Designing a minibinder against a STAS/SEC14 domain-containing protein

The target is a STAS/SEC14 domain-containing protein from a marine sediment metagenome.

Target sequence: MDMKIPEYEFLKDKNILLLKPSLIHRSQDSIETLRKIIELVAKYGYPNVLGDFRGLEIDFSLWSTIEKSKQWKRLGVSWNVKLAAVFDKLEDGNLMRINTLFSHGFNVTAYTDYDEAIEWLSKT

Starting binder sequence: SELEKDFKKLKKKFAKVYAKAKKKLKKAGVSEDDIDEELDDEEFQENVDEIIEVFKKSAKRTPDPERLRKAMAAEVEFYEDYVDDIMRELGLQ

A model of the two together, with the target as the first chain:
Amino acid sequence: MDMKIPEYEFLKDKNILLLKPSLIHRSQDSIETLRKIIELVAKYGYPNVLGDFRGLEIDFSLWSTIEKSKQWKRLGVSWNVKLAAVFDKLEDGNLMRINTLFSHGFNVTAYTDYDEAIEWLSKT
Amino acid sequence: SELEKDFKKLKKKFAKVYAKAKKKLKKAGVSEDDIDEELDDEEFQENVDEIIEVFKKSAKRTPDPERLRKAMAAEVEFYEDYVDDIMRELGLQ
């Protein structure tokens, strides 16, 4: 009866790749995890992406955020993909990192309401 | 202002970590091309400048110098770990 909790889920009917906390947790400072996410995005045909940060207490690195945004751009995966991040609360540190992604040209928005994030990501 | 001194210190701390890493890699015999692929001078300076601008905007939004100093220290600590990972990937232990 143990159900394996997946690290991601592709919401086929909405064309959204959901990155769950167990995966997104490791992406903060792991190049290996970032590469896995890039592979997943390509595997599902560059869907819109939701990063679920709820329940996480680890601070993001601005350095890593800037580097990831540059690497993503060099791979050509950028302005047509909507990115949403869901947090328990919108704190200044989380906003700093989301605003950094936005300044690099990503279509990114932060939410505290999962359903609002899904709704935004479902619009074309 | 006192925050400008904090930004100057932050730049110096980043630069110290960066220079030390490049020196270690060169001493270990890692090629200049391999070092430059992972630790590029222009990209380093651009990233540090951008981080400083992010902190300047945060300071205007929420003027709390102790909060900012803690966040700056945390950024240097993350960068130290980031650089350590790069050195490990290039064969340093």

All structures and binding outcomes here are computed, not measured.

Each mutant is made from the best design so far, the parent. We begin with two replacements in binder helix 3: E to K at position 46 and F to K at position 55. E46 forms a salt bridge with target K70, while F55 rests against target L62 and M96. If we introduce both, the prediction is far looser binding, so the parent stays. No reliable complex emerges. Plausibly one lysine repels target K70 and the other brings a charge into a greasy patch, though either could be enough.

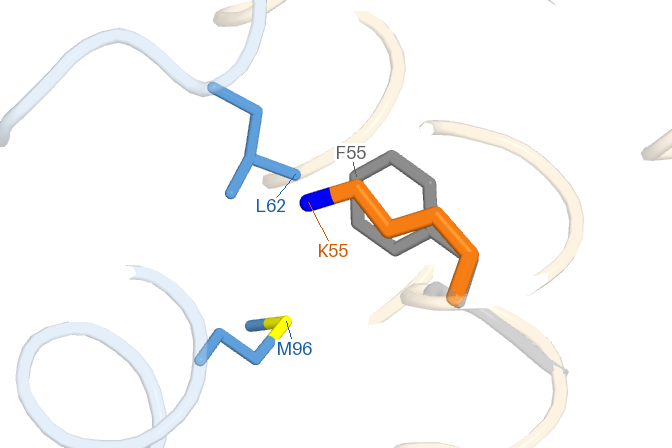
F to K at position 55, overlaid on the parent's pose, with the old side chain gray, the new one orange, and target L62 and M96 blue. Dashes in these pictures mark polar contacts in a single prediction; some don't hold up in repeat predictions, and the text doesn't count them.

Next come N to K at position 47 and E to D at position 75. N47 touches target W63 and I66 and hydrogen bonds to E67 and K70. E75, in helix 4, contacts target S61, bonds to the L62 backbone and pairs with R97. This mutant goes down as likely a much looser binder and is dropped. Its placement is uncertain, but a lysine beside target K70 is a reasonable suspect. The shorter acid cannot be judged separately here.

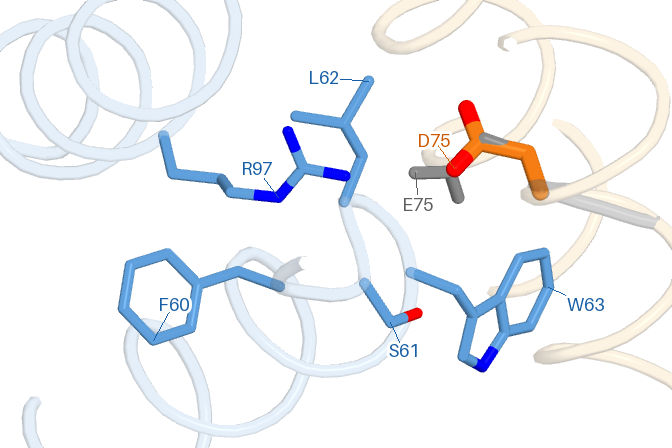
E to D at position 75, overlaid on the parent's pose, with target S61, L62, W63 and R97.

Now take E to W at position 50 with Y to G at position 82. E50 lies against target I66 and hydrogen bonds to H104, and Y82 leans on target W63. Together they make predicted binding far weaker, and neither is kept. There is no trustworthy structure to inspect. Glycine removes an aromatic contact and tends to destabilize helices, while tryptophan may fit poorly where the glutamate was.

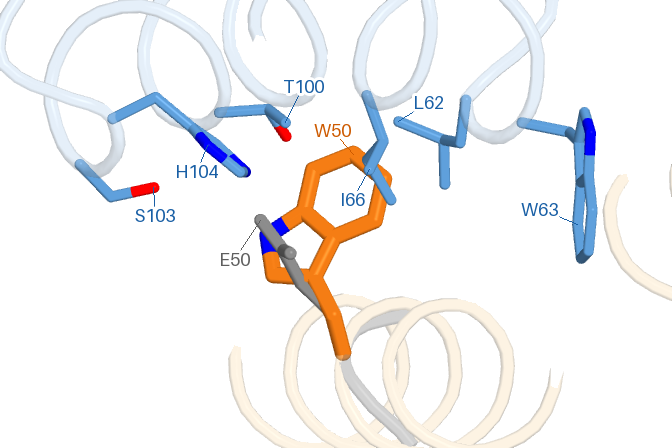
E to W at position 50, overlaid on the parent's pose, with target I66, T100, S103 and H104.

E to W at position 50 also appears with V to P at position 54. Binder V54 sits a helical turn from E50 and touches target L62 and M96. The computed verdict is much worsened binding, so both are discarded. The mutant finds no convincing docking position. Proline lacks the backbone NH a helix needs and probably distorts helix 3, although tryptophan, present in both losing pairs, may contribute.

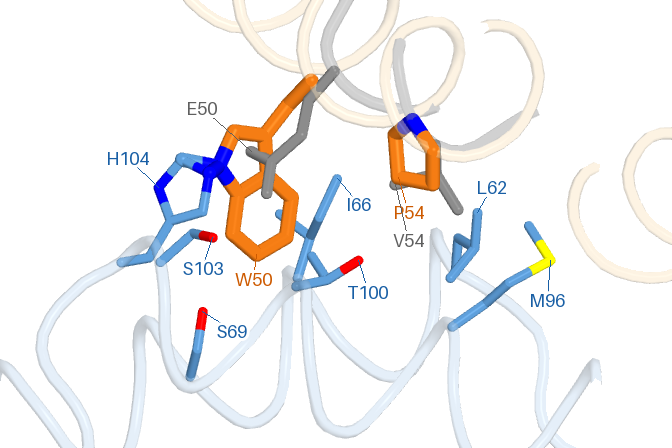
E to W at position 50 and V to P at position 54, with target L62, I66, M96 and H104.

The next pair is F to Y at position 55 and E to S at position 75, whose original residues both touch target L62. Against the parent, predicted binding is judged far worse, and the parent stands. With no dependable geometry, we can only infer that the tyrosine hydroxyl is unwelcome among nonpolar groups, or that serine is too short to reach the target backbone.

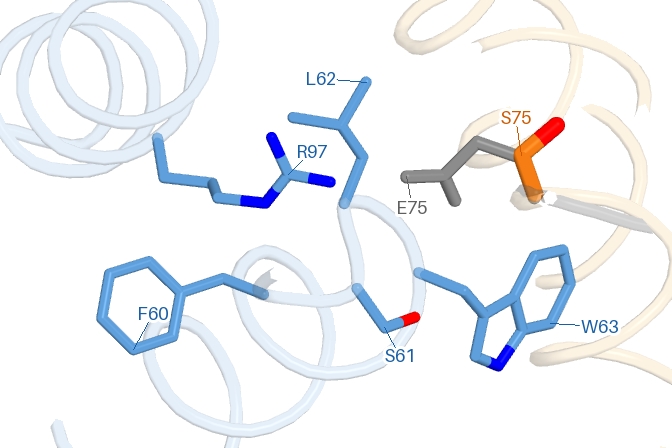
E to S at position 75, overlaid on the parent's pose, with target S61, L62, W63 and R97.

Consider E to Y at position 50, beside target I66 and H104, with Y to F at position 79, which lies on target W63. If we introduce these, we see roughly steady predicted binding, and the parent is retained. Y50 hydrogen bonds to target T100 and S103 and still touches H104, so it may trade one set of interactions for a comparable one. F79 keeps its contact with target W63, suggesting that the ring is what matters there.

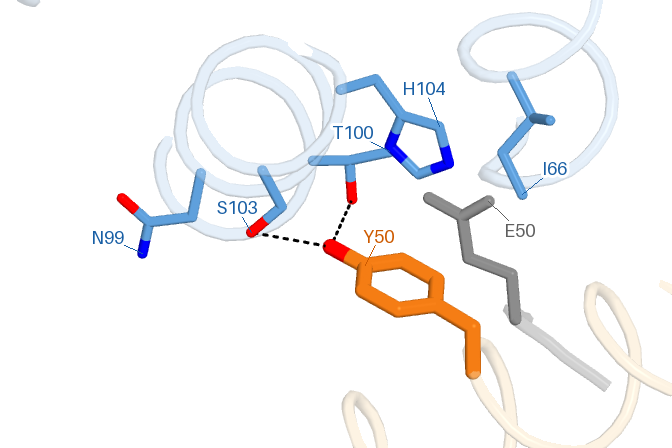
E to Y at position 50, with target I66, T100, S103 and H104.

Y to F at position 79 is then paired with A to L at position 71. Y79 touches target W63, whereas A71, also in helix 4, has no consistent target contact. The pair makes predicted binding stronger, and this mutant becomes the parent. L71 reaches target G93 and M96, while F79 stays on W63. Leucine probably fills space that alanine leaves empty, though neither replacement is tested alone.

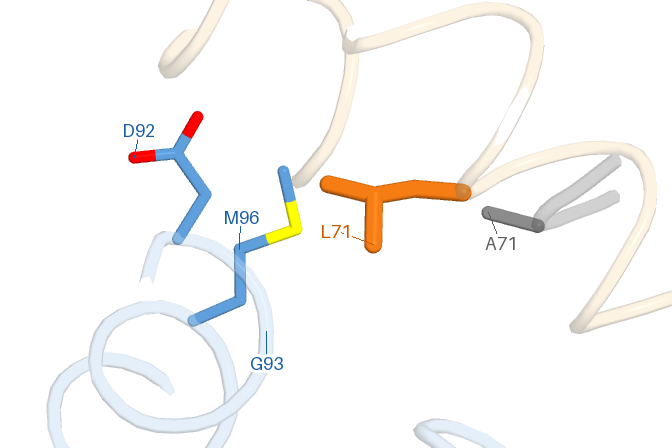
A to L at position 71, with target D92, G93 and M96.

On this parent come S to Q at position 58 and E to D at position 75. S58 touches target M96, and E75 lies against target S61 and L62, bonding to the latter's backbone. The computed verdict is improved binding, and both replacements carry forward. Q58 keeps the M96 contact. D75 hydrogen bonds to target S61 and the backbone of L62 and W63, and binder F55, L71 and D75 now touch target F60. The shorter acid seems well placed to cap the start of the target helix, where backbone NH groups are exposed. Glutamine may help too, and the earlier loss involving D75 now points more toward the lysine at binder position 47.

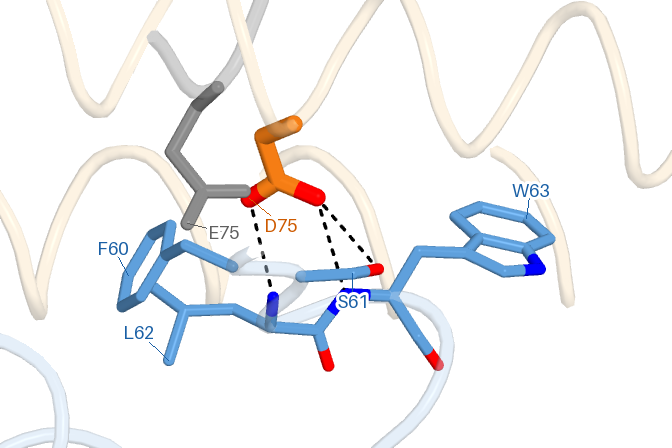
E to D at position 75, with target F60, S61, L62 and W63.

Next are Q to E at position 58 and R to K at position 67. Q58 rests on target M96, and R67 forms a salt bridge with target E91. This mutant comes out as likely on par with the parent, which stays. K67 pairs with target D92, but E58, still on M96, puts a negative charge near that same aspartate. The attraction and repulsion may roughly cancel.

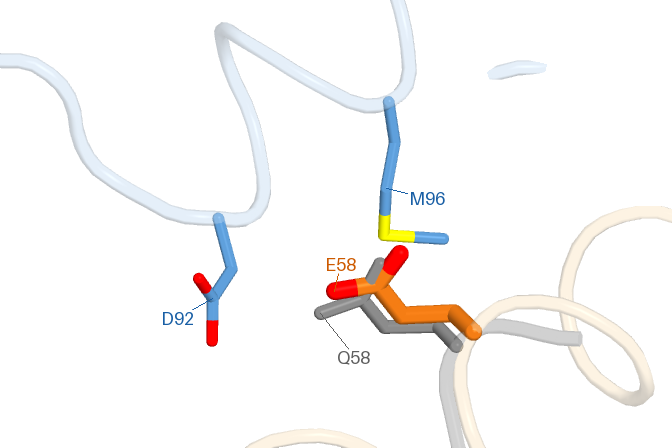
Q to E at position 58, with target D92 and M96.

Another mutant has L to A at position 71 and Y to F at position 82. L71 contacts target F60, and Y82 contacts target W63. These make modelled binding much weaker and are dropped. F82 retains W63 and adds target E67, but A71 only grazes target M96. Binder F55 also loses target F60, and binder R67 loses its salt bridge. Removing the leucine's bulk seems the likelier cause, consistent with the gain when it arrived.

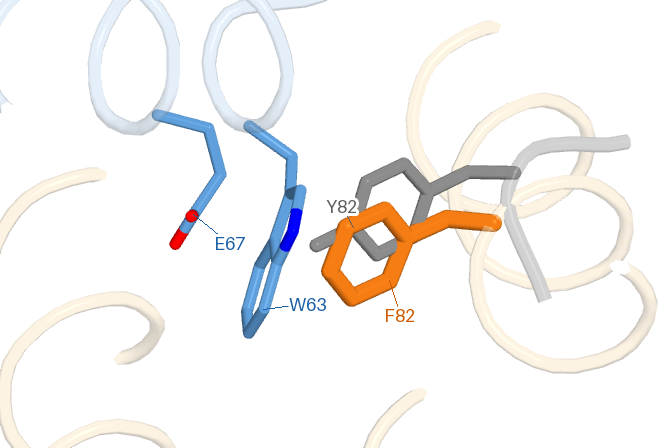
Y to F at position 82, with target W63 and E67.

E to Y at position 50 returns, now with T to N at position 62. E50 touches target I66 and H104, while T62, in a binder loop, just brushes target D92. Compared with the parent, binding is predicted to be far worse, so neither is adopted. No credible complex is available to explain it. Since Y50 was tolerated earlier, asparagine may be disturbing the loop, but the tyrosine could also behave differently in this parent.

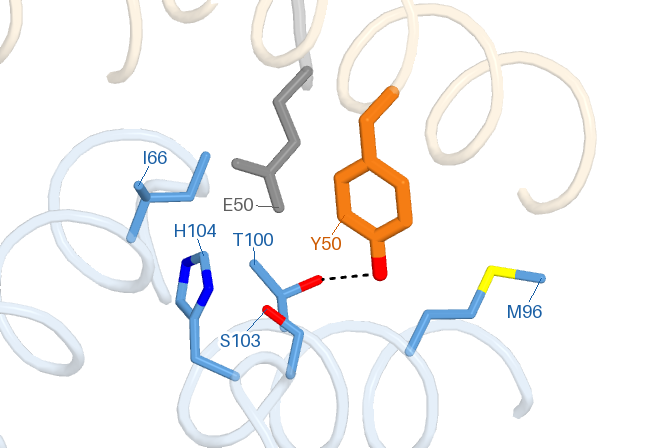
E to Y at position 50, with target I66, T100, S103 and H104.

Now try I to L at position 51 and F to I at position 55. I51 nestles against target L62, W63 and I66, and F55 against target F60, L62 and M96. If we make both replacements, the expected result is far looser binding, and the parent stays. L51 loses target I66, I55 keeps only target L62, and binder R67 loses its salt bridge. Both new residues are hydrophobic, so this patch apparently depends on shape and reach as well.

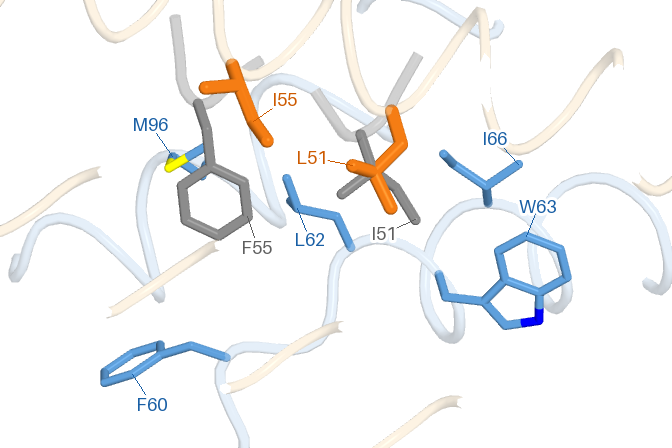
I to L at position 51 and F to I at position 55, with target F60, L62, W63, I66 and M96.

The following mutant carries R to W at position 61 and A to I at position 74. R61 only skims target L95, as A74 does target F60. It rates as likely a much looser binder and is set aside. Neither larger residue finds a lasting contact. Binder D75 gains a salt bridge to target R97, but binder F55 and L71 both lose target F60, and binder R67 loses target E91. The added bulk may shift the binder out of its close fit.

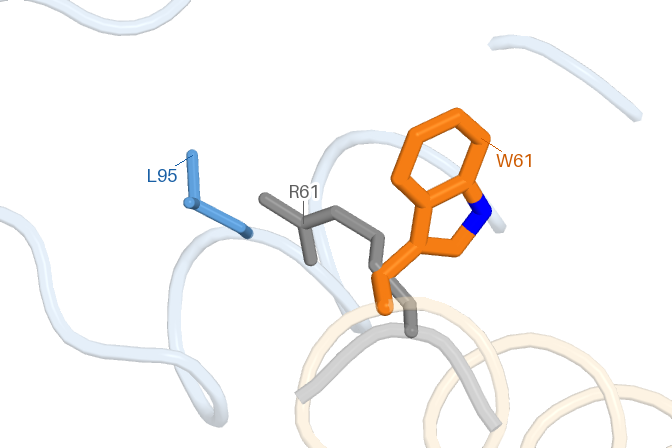
R to W at position 61, with target L95.

Then come A to K at position 15 and E to Y at position 43. A15, in helix 1, has no regular target contact, and E43, in helix 3, hardly reaches target K70. The replacements make computed binding stronger, giving a new parent. Y43 lies against target E67 and K70 and hydrogen bonds to E67, while binder N47 loses its bond to that residue. Farther along, binder T62 bonds to target D92, and binder L68 meets target D92 and M96. Putting a hydrogen-bonding ring in place of an acid near target E67 plausibly explains the gain. K15 stays off the interface, though an indirect effect is possible.

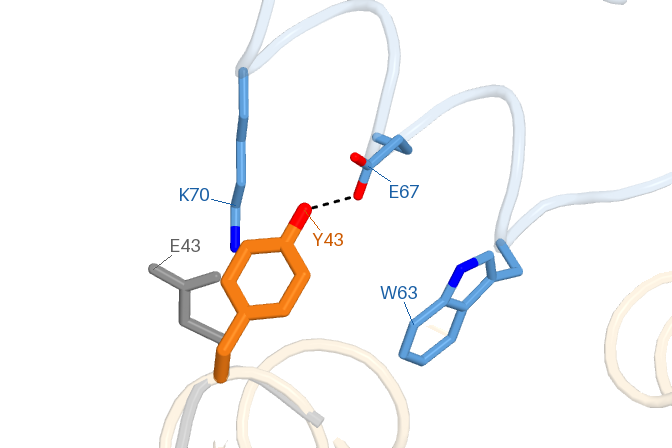
E to Y at position 43, with target W63, E67 and K70.

Next up are Q to E at position 45 and A to S at position 74. Q45 makes no persistent target contact, and A74 lightly touches target F60. The predicted verdict is sharply worsened binding, so the parent is unchanged. The complex is not placed with confidence, and the parent's contacts do not explain why. Serine's polarity or lower helix preference might play a part.

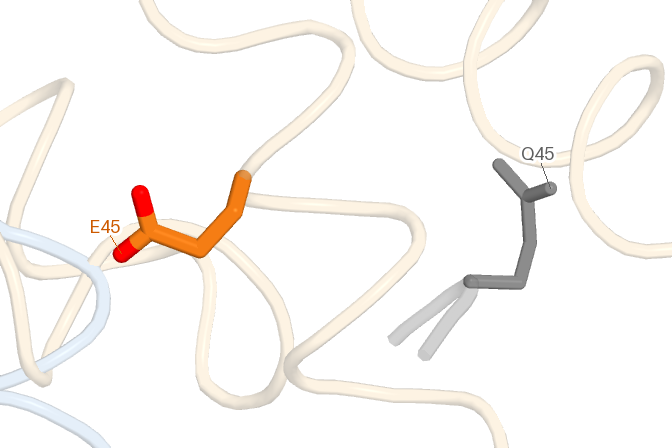
Q to E at position 45, overlaid on the parent's pose, with no target residue near enough to draw.

Take F to L at position 14 with F to Y at position 79. F14 is at the fringe of target W63, while F79 sits against it. Set against the parent, this mutant's predicted binding is much worse, and it is dropped. No reliable arrangement is found. The starting design docks with Y79, so the smaller residue at binder position 14 may be weakening support for the interface, though the restored hydroxyl could also cost something.

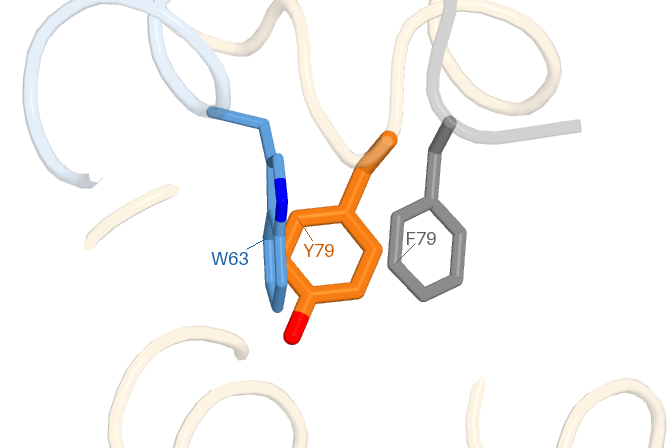
F to Y at position 79, overlaid on the parent's pose, with target W63.

Another pairing is F to Q at position 55 and L to V at position 71. Both original residues touch target F60 and M96, with F55 also on L62 and L71 on D92. If we introduce these, predicted binding becomes far looser, and neither is kept. There is no convincing bound structure, but a polar residue and a shorter one would probably cover this nonpolar patch poorly. Every mutant that replaces binder F55 or L71 has fared badly, always alongside a second replacement.

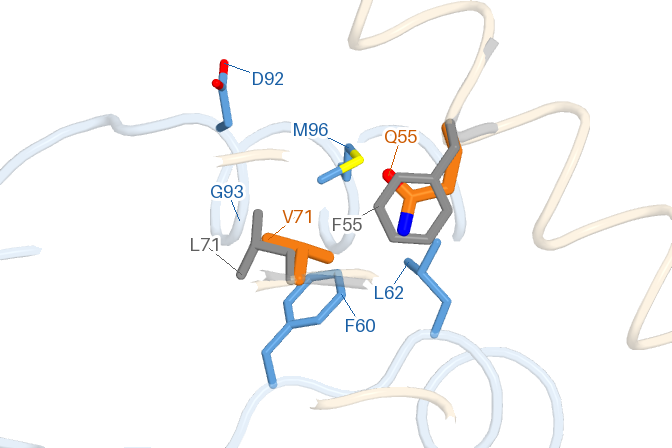
L to V at position 71 and F to Q at position 55, overlaid on the parent's pose, with target F60, L62, D92 and M96.

Now consider E to Q at position 50 and F to Y at position 78. E50 touches target I66 and bonds to H104, and F78 lies across target S61, W63 and S64. This one registers as likely far looser than the parent, which remains. Its binding geometry is unresolved. The added hydroxyl may crowd the target. Glutamine may also suit target H104 less well, although the earlier tolerance of Y50 argues that a charge is not essential there.

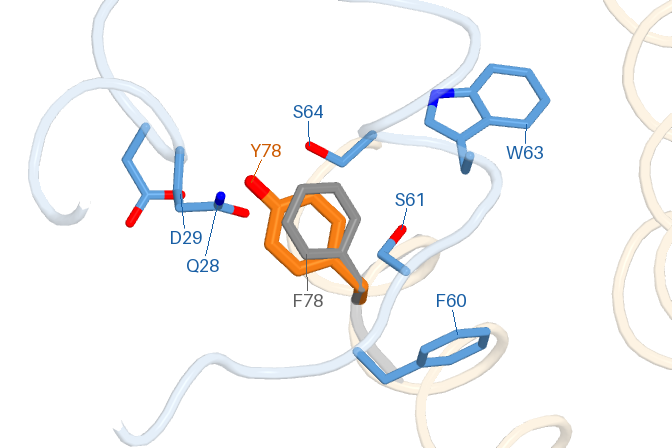
F to Y at position 78, overlaid on the parent's pose, with target Q28, D29, S61, W63 and S64.

N to T at position 47 comes with I to M at position 51. N47 touches target W63 and bonds to K70, while I51 contacts target L62, W63 and I66. The pair makes predicted binding weaker, though less drastically than the other losses, and is not kept. T47 preserves the asparagine's contacts and adds target I66, but M51 holds only target L62. Binder F14 and V48 settle onto target W63, apparently without making up for the lost fit of the branched isoleucine.

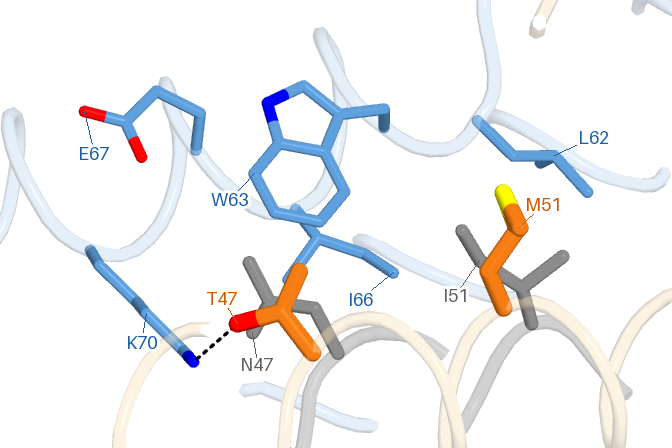
N to T at position 47 and I to M at position 51, with target L62, W63, I66, E67 and K70.

The best design overall is therefore the current parent, which differs from the start by having K15, Y43, Q58, L71, D75 and F79. It is predicted to bind far better than the starting design, with a confidently modelled interface.

Final binder sequence: SELEKDFKKLKKKFKKVYAKAKKKLKKAGVSEDDIDEELDDEYFQENVDEIIEVFKKQAKRTPDPERLRKLMAADVEFFEDYVDDIMRELGLQ

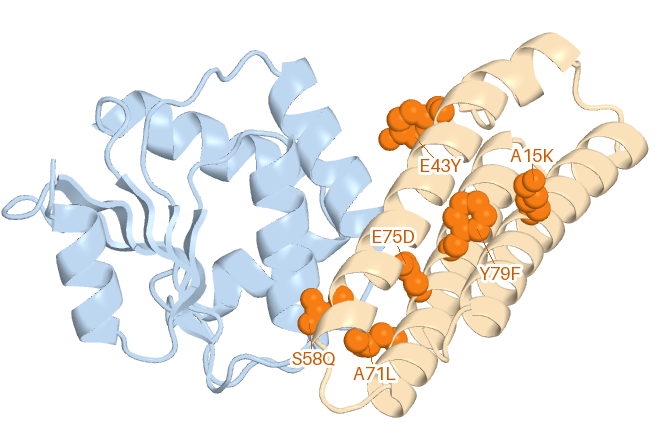
The whole final complex, with the target pale blue, the binder pale orange, and side chains that differ from the start as orange spheres.

For this target, the predictions favor closely fitted hydrophobic cover over target F60, L62, W63, I66 and M96. On the binder, that means branched I51 and V54, aromatic F55 and a leucine's reach at position 71, with the rings of F44, F78, F79 and Y82 gathered around target W63. Around that core they favor well-placed polar groups: a short acid at position 75 for target S61 and the neighboring backbone, tyrosine at 43 for target E67, a small neutral hydrogen bonder at 47 for target K70, and glutamate at 50 for target H104. Binder Q58 and T62 bond to target D92, and binder R67 pairs with target E91.

The predictions disfavor lysines facing target K70, polar or smaller residues in the hydrophobic patch, proline or glycine in the contacting helices, and extra bulk at binder positions 61 and 74. Even conservative replacements at binder positions 51, 55 and 78 deserve caution. Because the replacements all come in pairs, these preferences for individual positions remain inferences.